The target is a DUF2019 domain-containing protein from Pseudobutyrivibrio.

Target sequence: MTKIKSIEEIISIFSDFAEIKRDVFEGGDYKKLNRYEKKLVKIFKSFEENEEYGYYCIDELLNSHDIVILNKVATYCLALNYRVDDAENILRNIRDSKECGMSSLEAKWSLESWKKNGKFVIYRI

Starting nanobody, numbered sequentially along the chain: EVQLVESGGGLVQAGGSLRLSCVASGIDFEDNIIAWYRQPPGNERDWVATIYREDTMYADSVKGRFTVSRDNAKNTLYLQMNSLEPEDTATYYCWDYMNNIWGQGTLVTVSS

Modelled complex:
């Protein structure tokens, strides 16, 4: 079992993820994003295994001003049934923002999936 | 692990048709949101179409010309492209939104 990461490491990893994802949408290397997602999968699994730790990390990440991070972490909230009302509000704000570009469509898709199924399943690996 | 592999790209004349495939492993297409994106040469990636269960969405530029569908028995997503125009020239990518995994892409070139 991999040791849990410090909150500073978690914040750094999510910040890097956001930069890499924006780069891909601007024409950058999709393979780098795919490899980096493997780190996020492991982090999410550690949140599932260590509920108190996961909620703490999510709470800290939800203080971010980065829309890409907020969008991703809101989906974690839905997947874990944690702070669902806050996650829905975040996703609605992103969906309705003209400045959120790629994230606006993703937020719309997440909300529609959540509404239709009453659950949100990620990282089924 | 989750993997997406696109195929079916090639050279086609304007007005023609082409069918792209995205074969997945390690993913349940039925309960997942899958999208097609395209990247024209020297440009950013543009959203093309999305399928989730029976619901489909399309970019305005392709409505009426492109159709997304899936075959759950083959774990395959399709993009049927009709009435192709030179501006449809791009590398087409399949994207699993919920796992945030991109395929390698397949090149479509539409000649006039």
């Amino acid at each position: 079992m991999t040791k849990i990461k410090s909150i500073e490491e978690i914040i750094s990893i999510f910040s890097d993820f956001a930069e890499i994802k924006r780069d891909v949408f601007e024409g950058g290397d999709y393979k780098k994003l795919n490899r980096y997602e493997k780190k996020l999968v492991k982090i999410f699994k550690s949140f599932e295994e260590n509920e108190e730790y996961g909620y703490y990390c999510i709470d800290e990440l939800l203080n971010s001003h980065d829309i890409v991070i907020l969008n991703k972490v809101a989906t974690y909230c839905l997947a874990l049934n944690y702070r669902v009302d806050d996650a829905e509000n975040i996703l609605r704000n992103i969906r309705d923002s003209k400045e959120c570009g790629m994230s606006s469509l993703e937020a719309k898709w997440s909300l529609e999936s959540w509404k239709k199924n009453g659950k949100f399943v990620i990282y089924r690996i | 692990e989750v993997q997406l592999v696109e195929s079916g790209g090639g050279l086609v004349q304007a007005g023609g048709s082409l069918r792209l495939s995205c074969v997945a492993s390690g993913i349940d297409f039925e309960d997942n949101i899958i999208a097609w994106y395209r990247q024209p040469p020297g440009n950013e990636r543009d959203w093309v179409a999305t399928i989730y269960r029976e619901d489909t969405m399309y970019a305005d530029s392709v409505k009426g010309r492109f159709t997304v569908s899936r075959d759950n028995a083959k774990n395959t997503l399709y993009l049927q492209m009709n009435s192709l125009e030179p501006e449809d020239t791009a590398t087409y990518y399949c994207w699993d939104y919920m796992n945030n995994i991109w395929g390698q892409g397949t090149l479509v070139t539409v000649s006039s």

All structures and binding effects described here come from computation and should not be taken as experimental results.

## Step 1: Y97R + I101Y

The Y97R + I101Y variant showed poorer predicted binding than the starting design, which remained the incumbent. In the binder's CDR3, Y97 had rested against target E106, W109 and S110, hydrogen-bonding to the E106 backbone and to S110, while I101 lay against target N34. The variant could not be placed reliably on the target. Trading a well-seated ring for a flexible cation may have been costly, but either mutation could have been responsible.

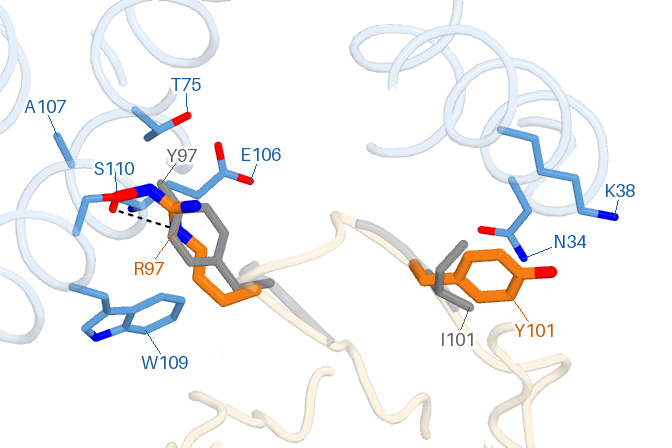
Y97R + I101Y near target N34, E106, W109 and S110, with old side chains in gray, new ones in orange and target residues in blue. Here and below, any dashes link polar atoms that lie close in one sampled model; the text counts only contacts that most of the models share.

## Step 2: D28P

All told, the D28P variant was predicted to bind about as well as the incumbent and was not kept. In CDR1, D28 had formed a salt bridge with target R124. Proline gave up the charge but nestled against the same arginine and made a backbone hydrogen bond to it. Either the new contacts compensated, or the salt bridge had been worth little.

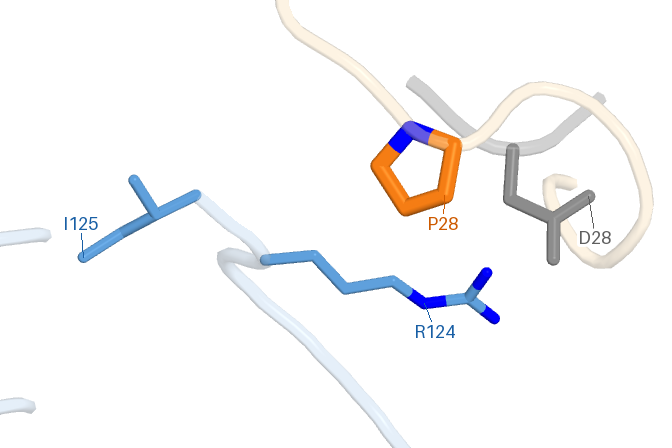
D28P beside target R124 and I125.

## Step 3: R53Y

R53Y versus the incumbent went to the variant in predicted binding, and it became the new incumbent. This CDR2 position only grazed target K116 and N117, whether it held arginine or tyrosine, and the salt bridge from binder D28 to target R124 disappeared. The contacts did not explain the gain, although removing a positive charge near K116 may have helped.

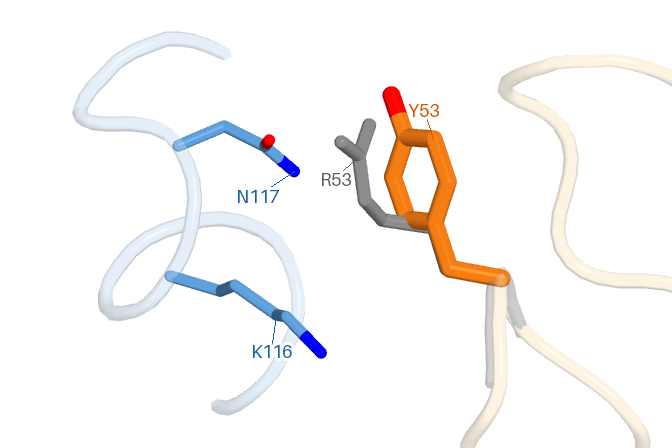
R53Y beside target K116 and N117.

## Step 4: Y52T

Versus the incumbent, the Y52T variant was probably an equally good binder, so Y52 stayed. This CDR2 tyrosine had touched target S113 and hydrogen-bonded to S113 and N117, whereas the shorter threonine made no lasting contact. Binder Y53 took over the contact and hydrogen bond with S113, which may have cushioned the loss. Binder D55 also came near the like-charged target E112.

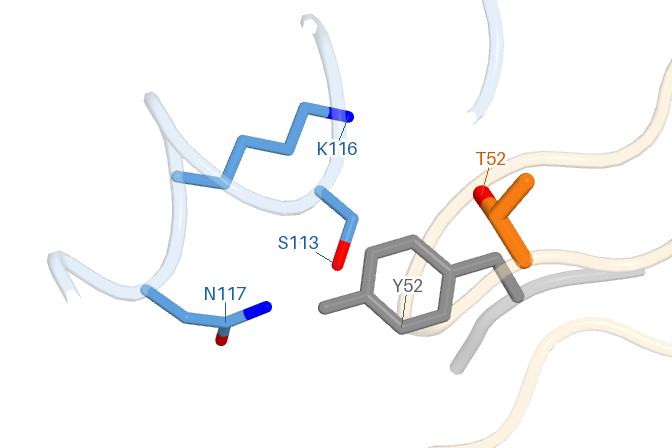
Y52T with target S113, K116 and N117.

## Step 5: D28W + M98N

The predicted binding of D28W + M98N was stronger than that of the incumbent, and both mutations were carried forward. At CDR1 position 28, neither residue held a steady contact in this comparison. In CDR3, M98 had leaned on target F120, whereas N98 hydrogen-bonded to the backbone of target V121. An amide suits exposed loop backbone, making that bond a plausible source of the gain, but neither mutation was tested alone.

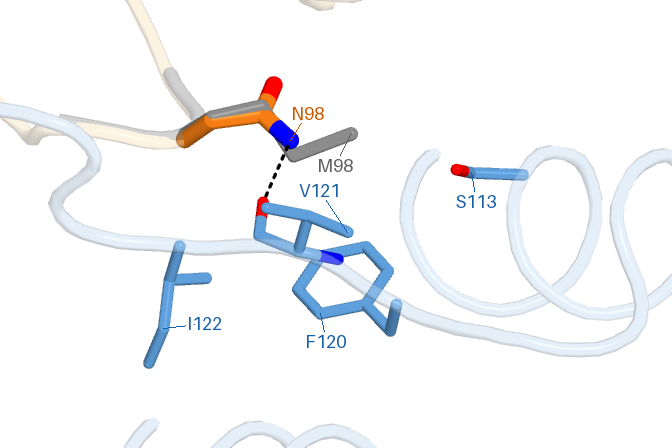
M98N with target S113, F120, V121 and I122.

## Step 6: N99S

Judged against the incumbent, the N99S variant's modelled hold on the target was far looser, and it was discarded. N99, in CDR3, had hydrogen-bonded to the backbone of target Y123. With serine there, no dependable binding arrangement emerged. Serine is also polar but is shorter, so it may have been unable to reach the same partner.

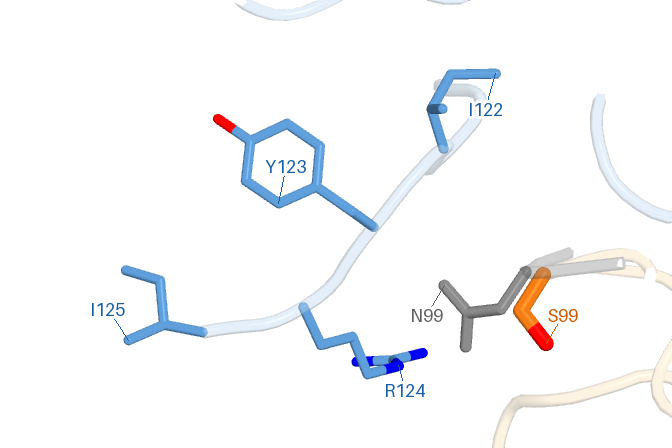
N99S beside target I122, Y123, R124 and I125.

## Step 7: N99L

The N99L variant showed much poorer predicted binding and was also dropped. Leucine is close to asparagine in size, but its side chain cannot hydrogen-bond to the backbone of target Y123, and the model again failed to settle on a complex. Together with the serine result, this suggested that binder position 99 needed both the reach and the polarity of the amide.

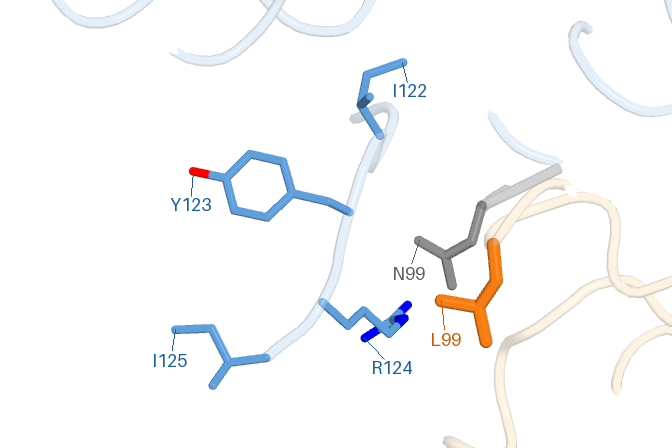
N99L beside target I122, Y123, R124 and I125.

## Step 8: Y52W

Overall, the Y52W variant was expected to bind no differently, leaving the incumbent in place. Binder Y52 had hydrogen-bonded to target S113 and N117 and touched K116. Tryptophan lost those bonds and lay across target W109, E112 and S113, while binder M57 shifted from target W109 to K108. As with threonine, the tyrosine's hydrogen bonds appeared replaceable.

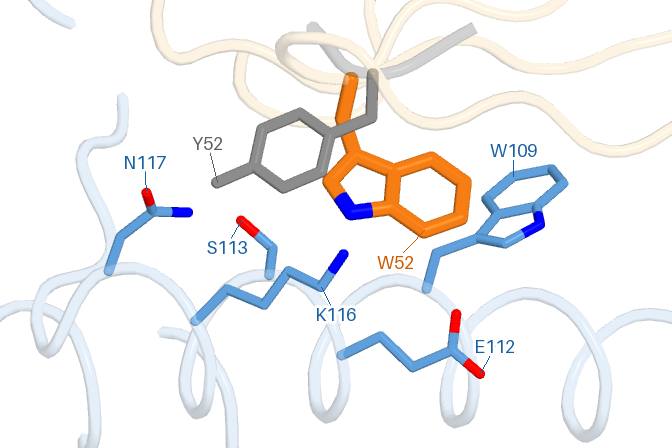
Y52W with target W109, E112, S113, K116 and N117.

## Step 9: D55E + Y97L

Between D55E + Y97L and the incumbent, predicted binding favored the incumbent by a wide margin, and neither mutation was kept. In CDR2, D55 had formed a salt bridge with target K116, while binder Y97 had contacted target E106, W109 and S110. The variant's position on the target was too uncertain to read new contacts. Glutamate preserves the charge, whereas leucine removes both ring and hydroxyl, so Y97L was the likelier cause, though it was not isolated.

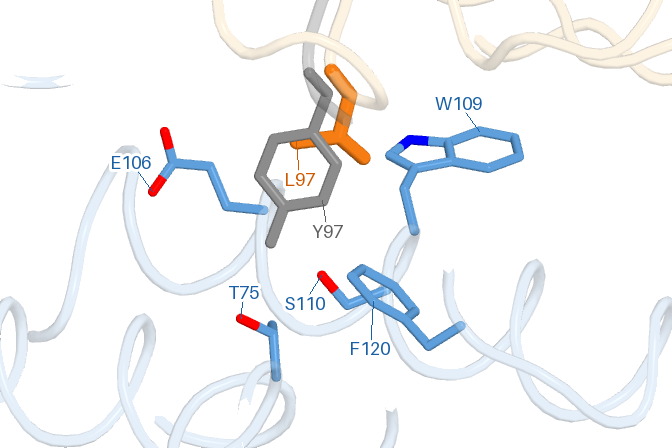
Y97L with target E106, W109, S110 and F120.

## Step 10: F29L + Y97L

Next to the incumbent, the F29L + Y97L variant was probably a far weaker binder, and it was set aside. F29, in CDR1, had no persistent contact with the target, though it may have supported its own loop. Once more, no trustworthy complex was obtained. Every variant that replaced binder Y97 had now fared worse, pointing to its ring and its hydrogen bonds to target E106 and S110, although a second mutation was always present.

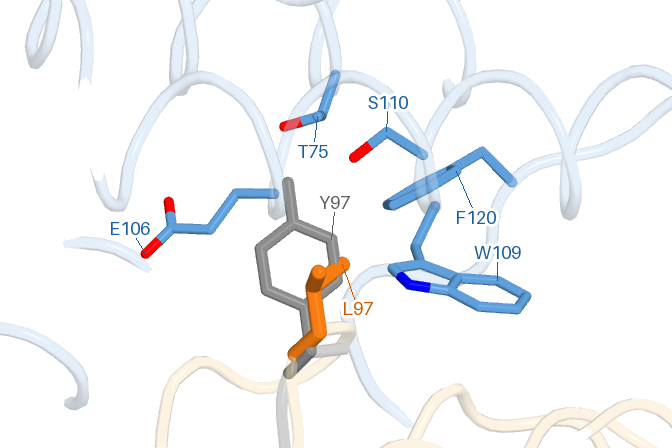
Y97L, from the F29L + Y97L variant, with target E106, W109, S110 and F120.

## Step 11: N98S

For N98S, computed binding was much weaker than that of the incumbent, so N98 was retained. Its hydrogen bond to the backbone of target V121 gave way to a backbone-to-backbone bond between S98 and target Y123. Binder N99 lost its own bond to Y123, and binder A35 and Y97 both came away from target W109. The small side chain seemed to let CDR3 reseat, disturbing contacts well beyond the mutation.

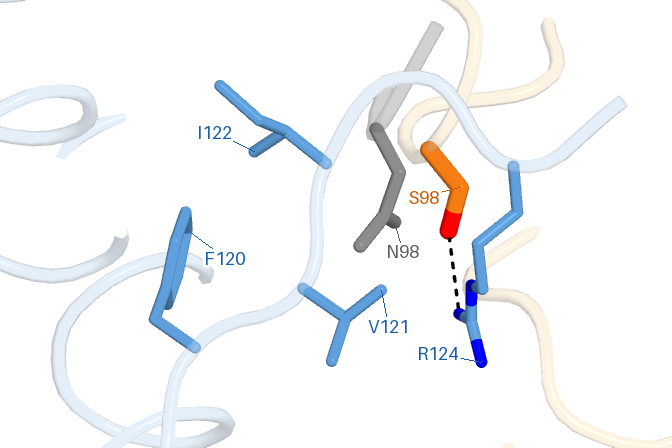
N98S with target F120, V121, I122 and R124.

## Step 12: G26F

Set against the incumbent, the G26F variant's predicted grip was neither firmer nor looser, and it was not adopted. In CDR1, glycine had only brushed target I125, whereas phenylalanine settled against it, and binder F29 reached target R124. However, binder A35 and W47 lost touch with target W109, and binder D55 lost its salt bridge to target K116. Gains at the target's chain end may have been offset by these losses.

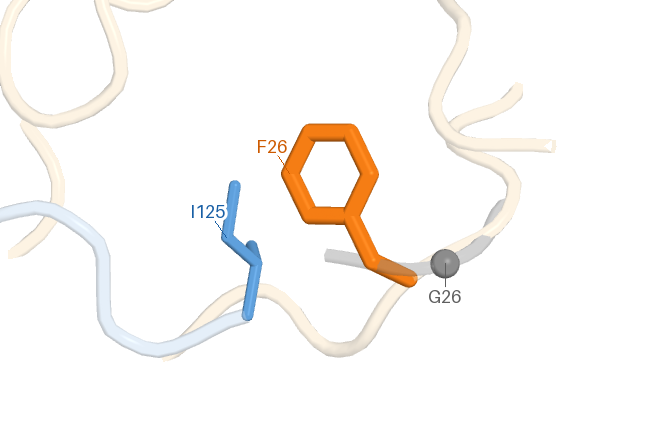
G26F beside target I125.

## Step 13: Y52F

The Y52F variant showed better predicted binding and became the incumbent. Removing the hydroxyl ended the hydrogen bonds to target S113 and N117. The ring now lay against target E112 and S113, and binder M57 gained contact with target K108. Phenylalanine may have fitted this helix face more comfortably than the other residues tried. Since tryptophan made similar contacts and only tied, the contacts did not fully explain the advantage.

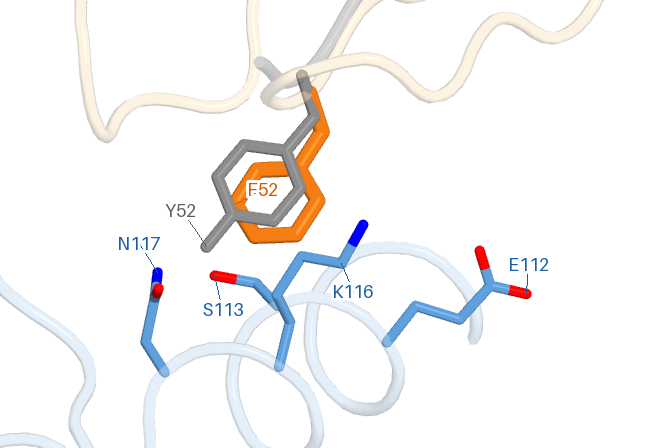
Y52F with target E112, S113, K116 and N117.

## Step 14: N100D

On balance, the N100D variant was predicted to bind more strongly, and it took over as incumbent. In CDR3, N100 had touched and hydrogen-bonded to target E37. Aspartate instead lay against target F17 and formed salt bridges with target K21 and K72. The two side chains are nearly the same shape, so the gain most likely came from offering a negative charge to these lysines.

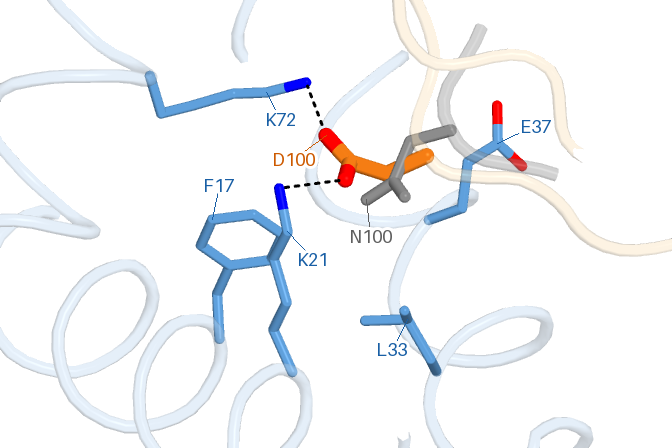
N100D with target F17, K21, E37 and K72.

## Step 15: N98R

N98R versus the incumbent was a large predicted loss for the variant, which was rejected. Binder N98 had rested on target F120 and bonded to the V121 backbone. Arginine instead hydrogen-bonded to target S113 and brought its charge close to target R124. Binder I33, Y53 and W95 lost contact with target S113, N117 and K21, respectively. Repulsion and added length probably unsettled the interface, and like serine, arginine lacked the F120 contact that methionine and asparagine could make.

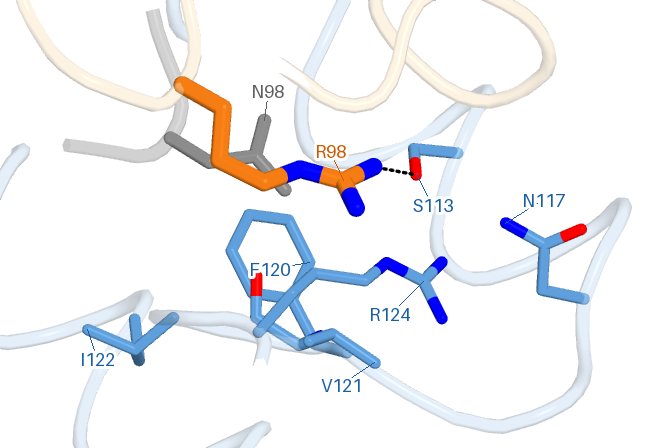
N98R with target S113, F120, V121 and R124.

## Step 16: N32M

Compared with the incumbent, the N32M variant was probably just as good a binder, and it was not kept. In CDR1, asparagine had only skimmed target V121, while methionine made a fuller nonpolar contact. Binder D31 gained a salt bridge with target R124, and binder N99 moved its hydrogen bond from the backbone of target Y123 to that of I122. These rearrangements brought no evident net benefit.

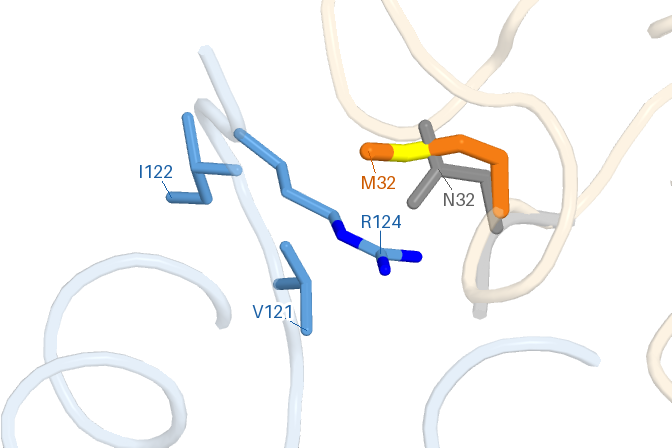
N32M with target V121, I122 and R124.

## What the target wants from a binder

The best design combined D28W + Y52F + R53Y + M98N + N100D. It was predicted to bind far better than the starting nanobody, with a confidently modelled interface.

Final sequence: EVQLVESGGGLVQAGGSLRLSCVASGIWFEDNIIAWYRQPPGNERDWVATIFYEDTMYADSVKGRFTVSRDNAKNTLYLQMNSLEPEDTATYYCWDYNNDIWGQGTLVTVSS

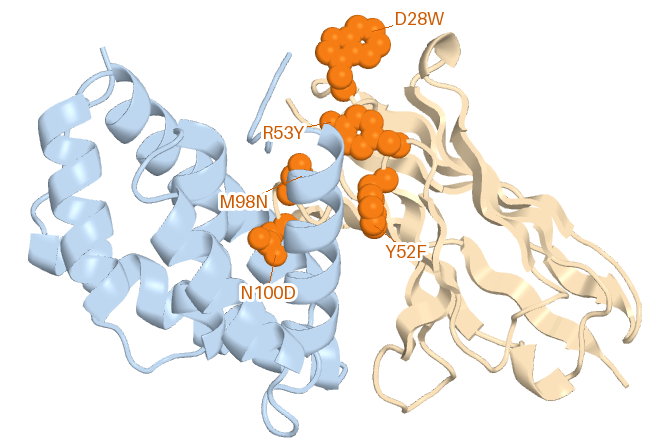
The whole final complex, with the target in pale blue, the binder in pale orange and side chains that differ from the start as orange spheres.

The predictions favored a largely aromatic and nonpolar surface around target W109 and F25. Binder I33, A35, Y37, W47, T50, F52, M57, W95 and Y97 surrounded W109, while Y37, W95 and W102 met F25. Much of this surface was framework and was never varied, so its importance was inferred from contacts alone.

The clearest preferences lay in CDR3. The predictions favored tyrosine at 97, offering a ring to target W109 and hydrogen bonds to E106 and S110. They favored asparagines at 98 and 99, bonding to the backbone of target V121 and Y123, and aspartate at 100, facing target K21 and K72.

In CDR2, phenylalanine did best at 52 and tyrosine beat arginine at 53, with binder E54 and D55 pairing with target K116. CDR1 seemed more permissive. Its W28 contacted target R124 and I125 in the final model, but extra nonpolar contact from positions 26 or 32 brought no predicted gain.

The predictions argued against replacing binder Y97, against serine or leucine at 99, and against serine or arginine at 98, where a positive charge ended up beside target R124.